Antibody Fv designs against ribosomal protein bL21

The target is bL21, a protein of the large ribosomal subunit, from Planctomycetota. The site is a mostly hydrophobic patch of strands together with the loops beside it. All structures and binding effects described here come from computational prediction, and none has been measured.

Target sequence: MYAIIVDGGRQYKVEPGMELDVDFREIAEGESLTFEKVLAVSGDSGMTLGSPTVSGASVTASVLGTIQDKKIYIQKFRRRKNSKRRTGHRQSHTRVKIEKIAGV

Starting Fv: VH: QITLKESGPTLVKPTQTLTLTCTFSGFSLATSVVLDSWIRQPPGKALEWLASILIFDMNGYNPSLKSRLTVTKDTSKNQVVLTMTNMDPVDTATYYCARADIEKEYYWGQGTLVTVSS VL: DIQMTQSPSSLSTSVGDRVTITCRASQDIRNELAWYQQKPGKAPKLLIYDATNLKSGVASRFSGSGSGTDFTFTISSLQPEDVATYFCQQYYLGQLTFGQGTKLEIK

Backbone model:
């Protein structure tokens, strides 16, 4: 069984037990998160396709923590003496474990 | 601004395979969450849903026609393609492509009449 | 498979009259129903979505009501340009089915 969800303008194919990195939100590790924009669900009885969302469907997940990305820029400082300020944007993500696909 | 245009043969012989293409303008299939559908209307009769396609090639088919239908999406050409096998004179109809987006905007093409006869 | 039963199949009435068309679904489809107008040789035109929501640019004399299995489409005061075939469409759970249509004529 799997579902297609929309979160933060991104689409994900998810199934129970899967770990997923989504856009950051302030939510504590161990808390529950629900994705309510479900586009499709594939299960034992076949495919349920949304128009474009499947009414009443949801995906629940548990929060595993916060993850940050970091860019490498080591080679730049060898030749330059200008600003030490970094413009590399740290992007945070919330890692979740998919628990259940419901409402179908 | 957003337009859909059906293209393909207007005359098909019995047993042949029909291929219809829906081309989208003013919008990109690669960047949007939308439902694209194929629907037909026999002359003077009700509309009949054939197939739909969503992101990741998630397809839905009319159960009574499922064995004869394939719908695919070509995002590089901004096209959705319907294939229908083993055409019969009863399949003579105007074929429409249609689109619904997540914001409930609905668009229909002009339709193309496909006649199935020897 | 969700069946849509639409009534009446045809209707002839006068300019200014109230027109009522109904659709019944074979199972609960919540509010996932649209109403369309179709003139001969033309593609369908969406009037109402999610049972009650008037599409932008559509005249306010058109309205829809209902939920679950029973839905009603109303033209509060029929105009000459409203001569067309009207039909409902359900889109619950990704299967699309259409009512048989109501041919509306003016006496």
């Amino acid at each position: 069984m799997y579902a297609i969800i929309v979160d933060g303008g991104r689409q994900y194919k998810v199934e129970p037990g899967m770990e997923l990195d989504v856009d950051f939100r302030e939510i504590a590790e161990g808390e529950s998160l629900t994705f309510e924009k479900v586009l499709a669900v594939s299960g034992d009885s076949g495919m349920t396709l949304g128009s474009p969302t499947v009414s009443g469907a949801s995906v629940t997940a548990s929060v595993l923590g916060t993850i940050q990305d970091k860019k490498i820029y080591i080679q730049k400082f060898r030749r330059r003496k200008n600003s030490k300020r970094r413009t590399g944007h740290r992007q945070s993500h919330t890692r979740v474990k998919i628990e259940k696909i419901a409402g179908v | 601004q957003i337009t859909l245009k059906e293209s393909g043969p207007t005359l098909v012989k019995p047993t042949q395979t029909l291929t219809l293409t829906c081309t989208f303008s003013g919008f990109s299939l690669a960047t949007s969450v939308v439902l694209d559908s194929w629907i037909r209307q026999p002359p003077g009769k009700a509309l009949e849903w054939l197939a739909s396609i969503l992101i990741f090639d998630m397809n839905g088919y009319n159960p009574s026609l499922k064995s004869r239908l394939t719908v695919t999406k070509d995002t590089s050409k901004n096209q959705v393609v319907l294939t229908m096998t083993n055409m019969d004179p009863v399949d003579t109809a105007t074929y429409y492509c249609a689109r619904a987006d997540i914001e409930k905007e609905y668009y229909w093409g002009q339709g193309t009449l496909v006649t199935v006869s020897s | 498979d969700i069946q849509m039963t639409q009534s009446p199949s045809s209707l002839s009435t006068s300019v200014g009259d109230r027109v009522t068309i109904t659709c019944r679904a074979s199972q609960d489809i919540r509010n996932e129903l649209a109403w369309y107008q179709q003139k001969p040789g033309k593609a369908p035109k969406l009037l109402i979505y999610d049972a009650t929501n008037l599409k932008s640019g559509v005249a306010s004399r058109f309205s829809g009501s209902g939920s679950g299995t029973d839905f009603t489409f109303t033209i509060s005061s029929l105009q000459p340009e409203d001569v067309a075939t009207y039909f409902c469409q359900q889109y619950y759970l990704g299967q699309l089915t259409f009512g048989q249509g109501t041919k509306l004529e003016i006496k």

Numbering is sequential along each chain and follows no antibody scheme. Binder residues are marked VH or VL.

In the starting design, which is the first baseline, VH CDR-H1 and CDR-H2 cover target strand residues I4, V6, Q11, L39, A40, M47 and L49. VL meets the stretch from target T48 to S55, with hydrogen bonds from VL G94 to target L49, VL Y91 to target S51 and VL E32 to target S55. Each design is compared with the baseline, meaning the best design up to that point.

Design 1. VH A100G/K104T gives a large predicted loss. In the baseline these CDR-H3 residues only graze target P52 and S51, respectively, and the variant cannot be placed reliably on the target. Such light contacts do not explain the result. One or both residues may support the shape of the loop, which glycine in particular could loosen.

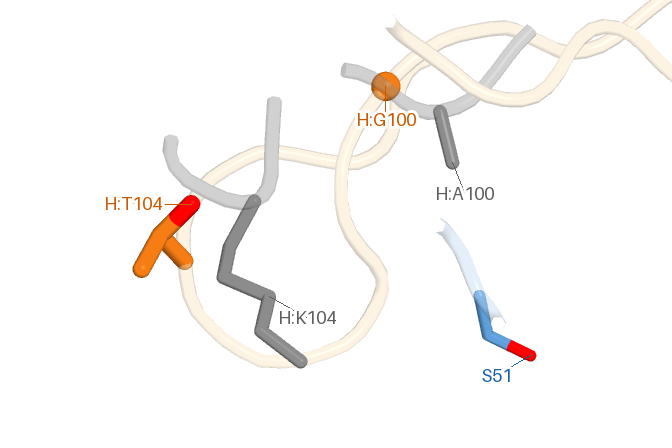
VH A100G/K104T near target S51, with old side chains in gray, new ones in orange and target residues in blue. These views use one predicted model apiece and draw its polar contacts as dashes; the text goes by what most predictions agree on, which may be fewer bonds.

Design 2. VH D101I with VL G94K is a predicted loss. Beforehand, VH D101 lies at the edge of target P52 and VL G94 forms a backbone-to-backbone hydrogen bond with target L49. No dependable binding geometry emerges for the variant. A lysine side chain may hinder that close backbone approach, but its effect cannot be separated from removal of the aspartate.

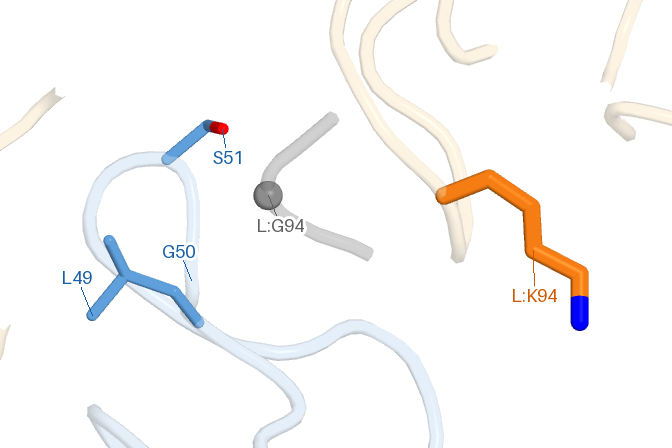
VL G94K, laid onto the earlier design's pose, beside target L49, G50 and S51.

Design 3. A predicted loss follows from VH L54I/I102S. VH L54 originally rests against target L39 and L49, and VH I102 against target T53; the new contacts are uncertain. Isoleucine moves the branch point toward the backbone and serine gives up nonpolar surface, so either could spoil the hydrophobic fit.

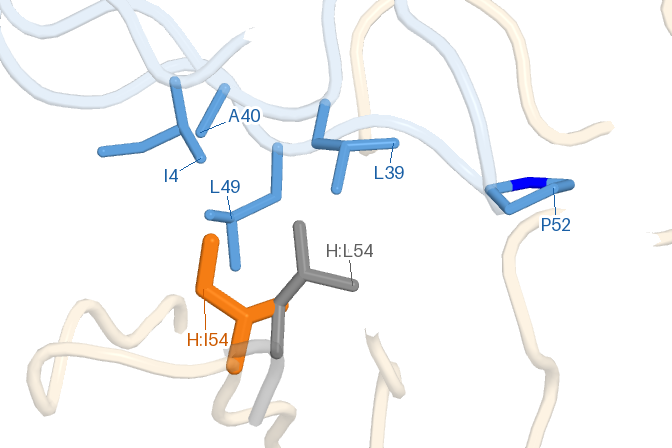
VH L54I among target I4, L39, A40, L49 and P52.

Design 4. VH V33A produces a predicted gain and becomes the baseline. The valine sits against target V6, Q11 and L39, whereas alanine only brushes target V6, L39 and P52. Since less contact does better here, a reasonable inference is that the branched valine crowds this spot and a lone methyl group lets the surrounding loops settle.

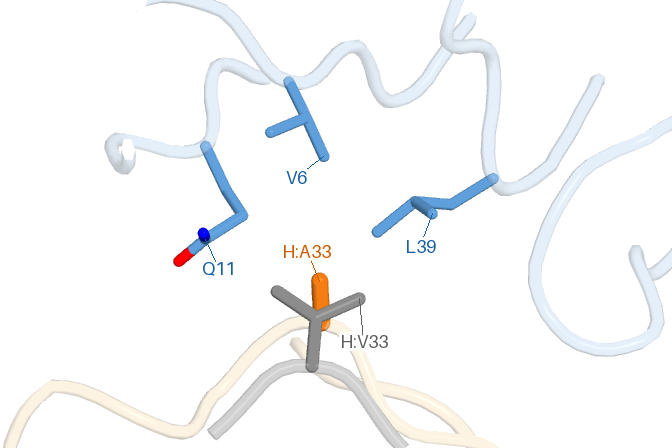
VH V33A facing target V6, Q11 and L39.

Design 5. VH A33V/L54Y comes out as a predicted loss. It restores the less favored valine and puts a large aromatic ring where VH L54 fits against target L39, L49 and P52. The modelled complex is too uncertain to show new contacts. The valine could account for the loss by itself, so the cost of tyrosine remains open.

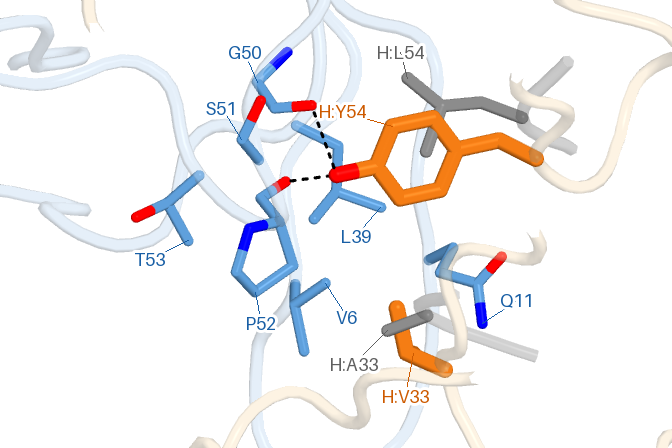
VH A33V/L54Y with target V6, Q11, L39 and G50 through T53.

Design 6. For VH S52K, the result is a predicted loss. The serine has no consistent contact with the target, and the lysine variant has no well-defined bound position. Lost contacts therefore offer no explanation, though a long, charged side chain may be hard to accommodate in this part of CDR-H2.

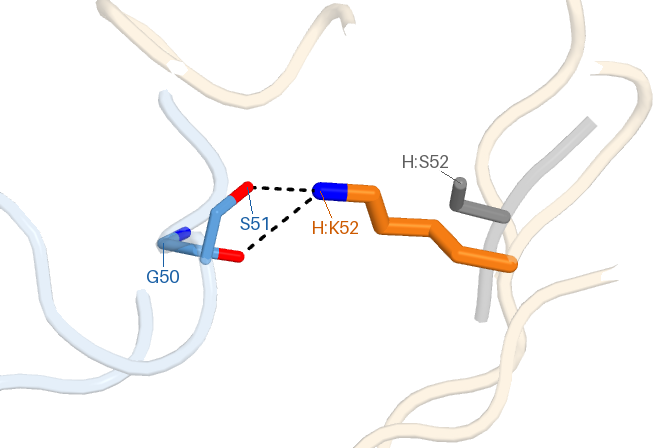
VH S52K near target G50 and S51.

Design 7. VH I102F leads to a predicted loss. The isoleucine lies against target P52 and T53 in the baseline, and where the phenylalanine would sit is unresolved. Both side chains are hydrophobic, which suggests that size and shape matter at this CDR-H3 position and that a rigid ring fits less well.

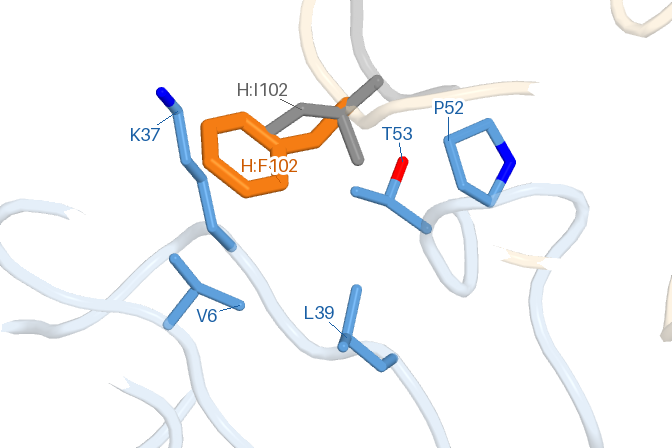
VH I102F with target V6, K37, L39, P52 and T53.

Design 8. VH M58V is a predicted gain and is carried forward. Methionine reaches across target Y2, I4, A40 and M47, while valine keeps only target I4 and M47. Nearby, VH F56 picks up packing against target Y12. The shorter, less flexible side chain may preserve the useful hydrophobic contact while letting CDR-H2 seat better on the strands.

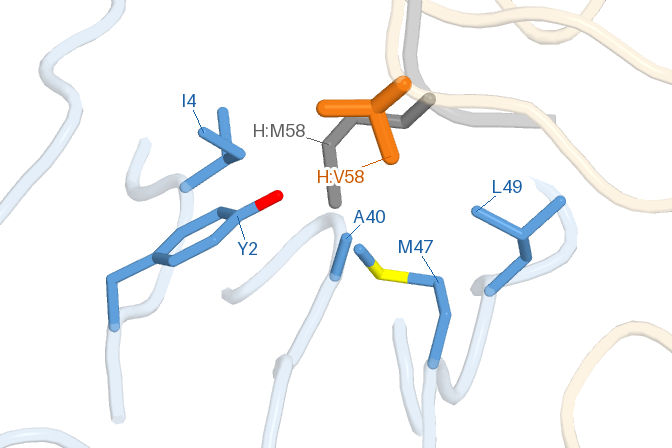
VH M58V against target Y2, I4, A40, M47 and L49.

Design 9. VH I102Q brings a predicted loss. In the current baseline the isoleucine packs against target K37 and T53, but glutamine only skims target K37 and P52. A hydrogen bond from VL R30 to target S55 also disappears. Taken with design 7, this suggests that a compact aliphatic side chain suits the position better than a polar or aromatic one.

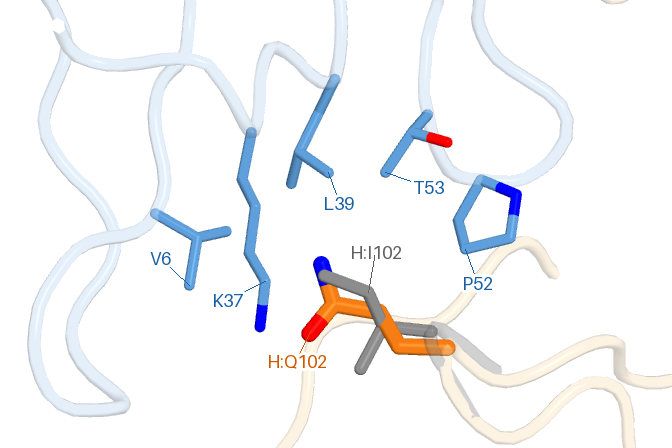
VH I102Q beside target V6, K37, L39, P52 and T53.

Design 10. Pairing VH Y106F with VL Y91F gives a predicted loss. Each mutation removes a hydroxyl group. VL F91 retains the tyrosine's packing and backbone hydrogen bond with target S51, whereas VH F106 loses a faint contact with that residue. The bond from VL R30 to target S55 is lost too. Either hydroxyl might help organize the binder's loops.

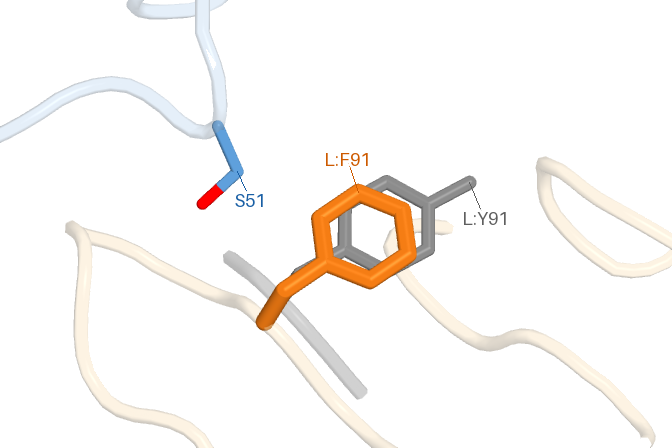
VL Y91F next to target S51.

Design 11. VH A33T with VL L93Q registers a predicted loss. VH T33 keeps alanine's contact with target L39 and adds packing and a hydrogen bond to target Q11, while VH L35 gains contact with target L49. VL Q93 lies against target T48, as the leucine does. The added contacts do not explain a loss. Threonine may crowd the site as the similarly shaped valine seems to, although the glutamine could also be responsible.

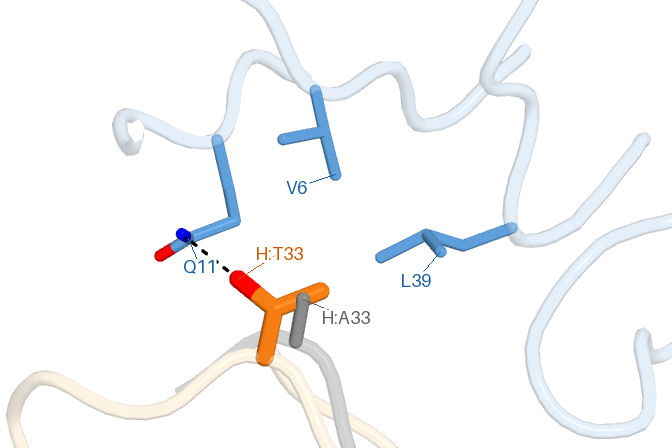
VH A33T facing target V6, Q11 and L39.

Design 12. The outcome of VH N59G with VL E32R is a predicted loss. VH position 59 stays marginal to target M47 and L49, but VL R32 gives up the glutamate's hydrogen bond to target S55, and VL R30 loses its bonding there as well. A new backbone hydrogen bond from VH S32 to target Q11 and contact between VH V58 and target Y2 do not compensate. Placing another positive charge near VL R30 may disturb CDR-L1, though the glycine may contribute.

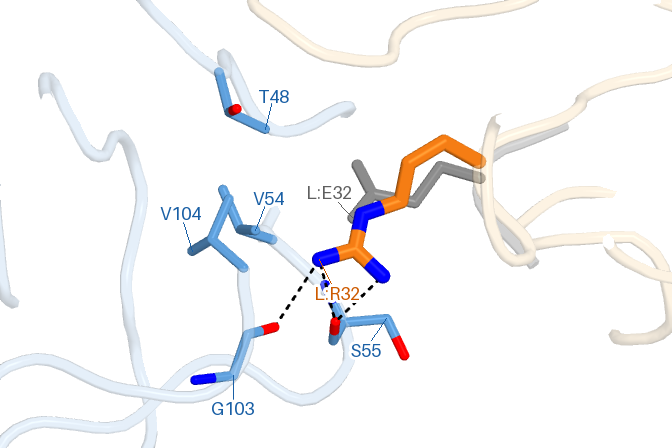
VL E32R, with the old binder laid onto the new pose, near target T48, V54 and S55.

Design 13. VH V34G/N59K yields a predicted gain, and both mutations enter the baseline. Before and after, VH position 34 is only in glancing contact with target P52, as is VH position 59 with target M47 and L49. VH A33 stops packing against target L39. The contacts leave the gain unexplained; extra backbone freedom in CDR-H1 and the added charge are both possible causes.

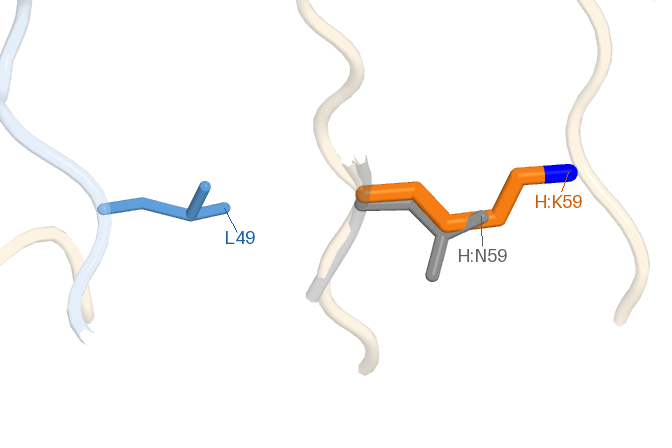
VH N59K near target L49.

Design 14. VH A33Q with VL G94N causes a large predicted loss. VH A33 contacts target Q11, and glutamine extends this to target V6 and a hydrogen bond with the backbone of target G9. VL N94 bonds to the backbone of target M47 and touches target T48, but glycine's backbone pairing with target L49 is gone. VH I102 also leaves target P52. The broken pairing, the bulk at VH position 33, or both may shift the binder unfavorably.

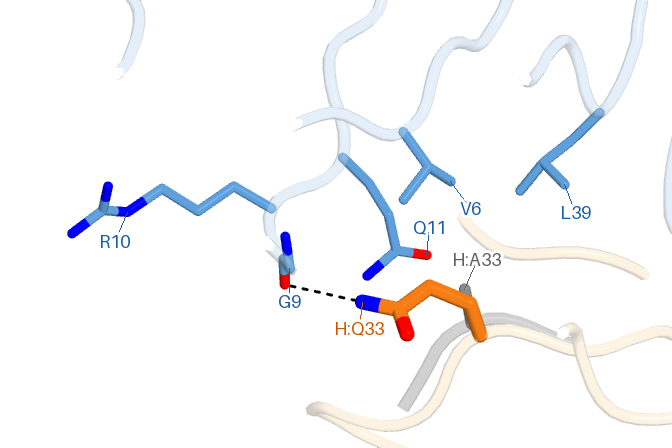
VH A33Q among target V6, G9, R10, Q11 and L39.

Design 15. VH S32A with VL R30Y leaves predicted binding essentially unchanged, so the baseline stands. Serine and alanine both just reach target Q11. VL R30 lightly touches target S55 and G56, and tyrosine makes no lasting contact. Both positions appear peripheral enough to tolerate these replacements.

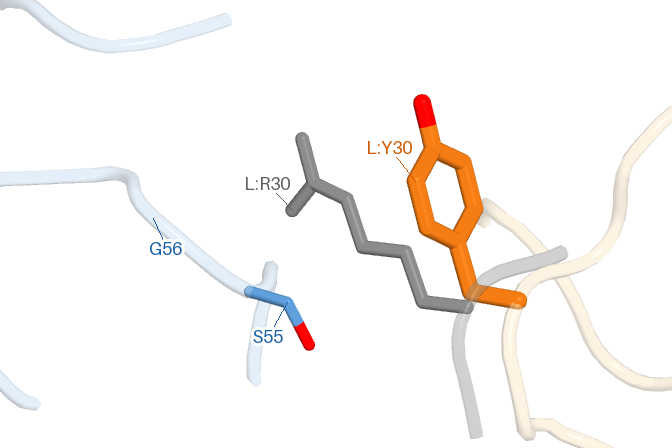
VL R30Y beside target S55 and G56.

Design 16. VH I55P with VL L96S gives a predicted gain, and the pair is kept. Proline retains isoleucine's contact with target Q11 and adds target L39, while VL S96 drops leucine's slight contact with target S51. VH L54 gains target P52, VH V58 trades target I4 for A40 and L49, and VL E32 loses its hydrogen bond to target S55. Proline may hold CDR-H2 in a shape that suits the hydrophobic patch, but neither mutation is tested alone.

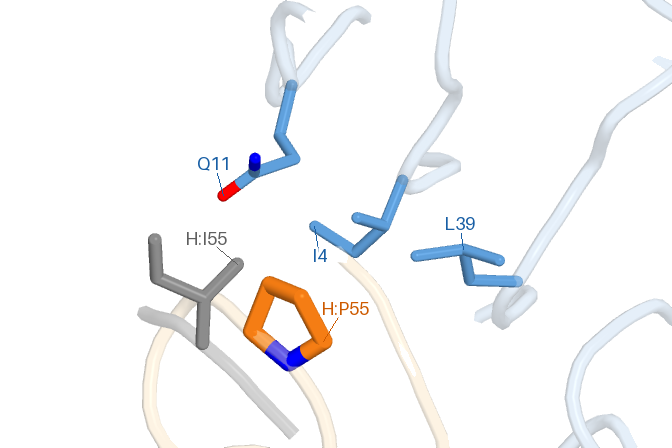
VH I55P against target I4, Q11 and L39.

Design 17. A large predicted loss comes with VH L35I. Leucine lies against target S51 and P52, and isoleucine shifts to target G50 and P52. VH L54 loses target P52, and VH V58 slips from target A40 and L49 back to I4. New contacts of VH I102 with target K37 and VH K104 with target P52 do not make up for this. As the two side chains are isomers, branching next to the backbone probably alters how the target loop seats.

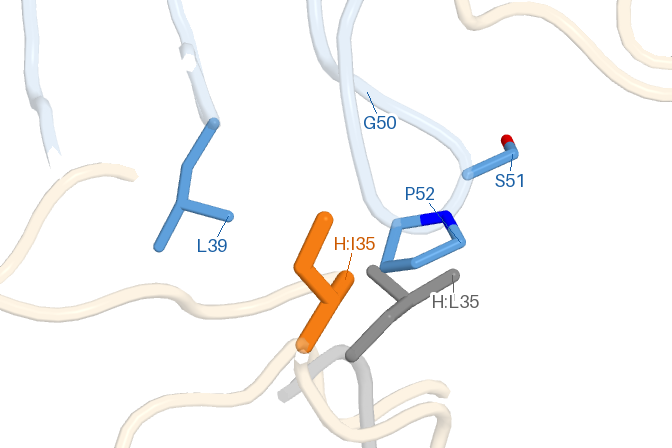
VH L35I with target L39, G50, S51 and P52.

Design 18. VL Y91L/L93I is predicted to be about neutral and is not carried forward. VL L91 still packs against target S51 but lacks the tyrosine's backbone hydrogen bond. VL I93 exchanges leucine's packing against target T48 for light contact with target L49 and S51. VL R30 goes from bonding with the backbone of target S55 to packing against that residue, joined by VL Y92, and VH V58 regains target I4. These changes may roughly cancel.

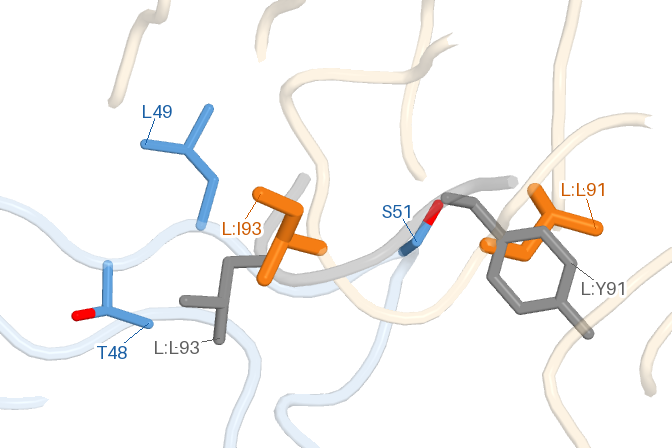
VL Y91L/L93I near target T48, L49 and S51.

The best design overall is design 16, a large predicted gain over the start with a confidently modelled interface. It carries VH V33A/V34G/I55P/M58V/N59K and VL L96S.

Final Fv: VH: QITLKESGPTLVKPTQTLTLTCTFSGFSLATSAGLDSWIRQPPGKALEWLASILPFDVKGYNPSLKSRLTVTKDTSKNQVVLTMTNMDPVDTATYYCARADIEKEYYWGQGTLVTVSS VL: DIQMTQSPSSLSTSVGDRVTITCRASQDIRNELAWYQQKPGKAPKLLIYDATNLKSGVASRFSGSGSGTDFTFTISSLQPEDVATYFCQQYYLGQSTFGQGTKLEIK

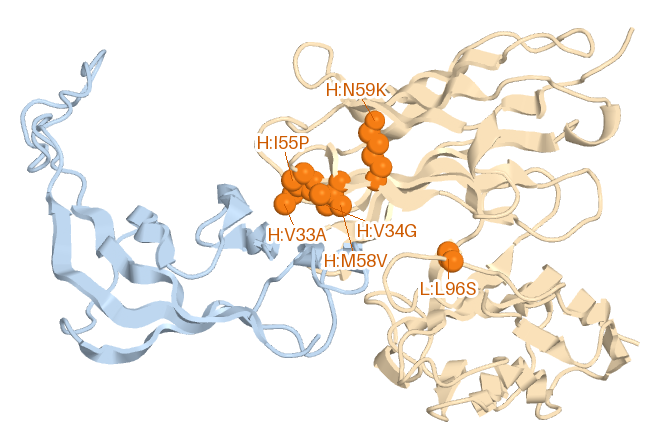
The whole final complex, with the target in pale blue, the binder in pale orange and side chains that differ from the start as orange spheres.

The predictions favor a compact hydrophobic CDR-H2 over the target's strands. VH L54 covers target L39, L49 and P52, VH P55 meets target Q11 and L39, and VH F56 spans target I4 and Q11 through K13. At VH position 58, valine is preferred to methionine and ends up against target A40, M47 and L49. Single mutations also support a small alanine at VH 33, and leucine at VH 35 and isoleucine at VH 102, both beside target P52. VH G34 with VH K59, and VH P55 with VL S96, are supported only as pairs.

On VL, the favored arrangement keeps VL G94 paired with the backbone of target L49, flanked by VL Y91 on target S51 and VL L93 on target T48. Those flanking positions accept an aliphatic pair, and VL R30 near target S55 appears replaceable. The predictions argue against isoleucine at VH 35, lysine at VH 52, phenylalanine or glutamine at VH 102, and valine at VH 33. On the weaker evidence of paired mutations, they also disfavor other larger residues at VH 33, arginine at VL 32, and replacing VH L54 or VL G94. Across the site, they favor side chains that fit the available space over those that simply add contacts.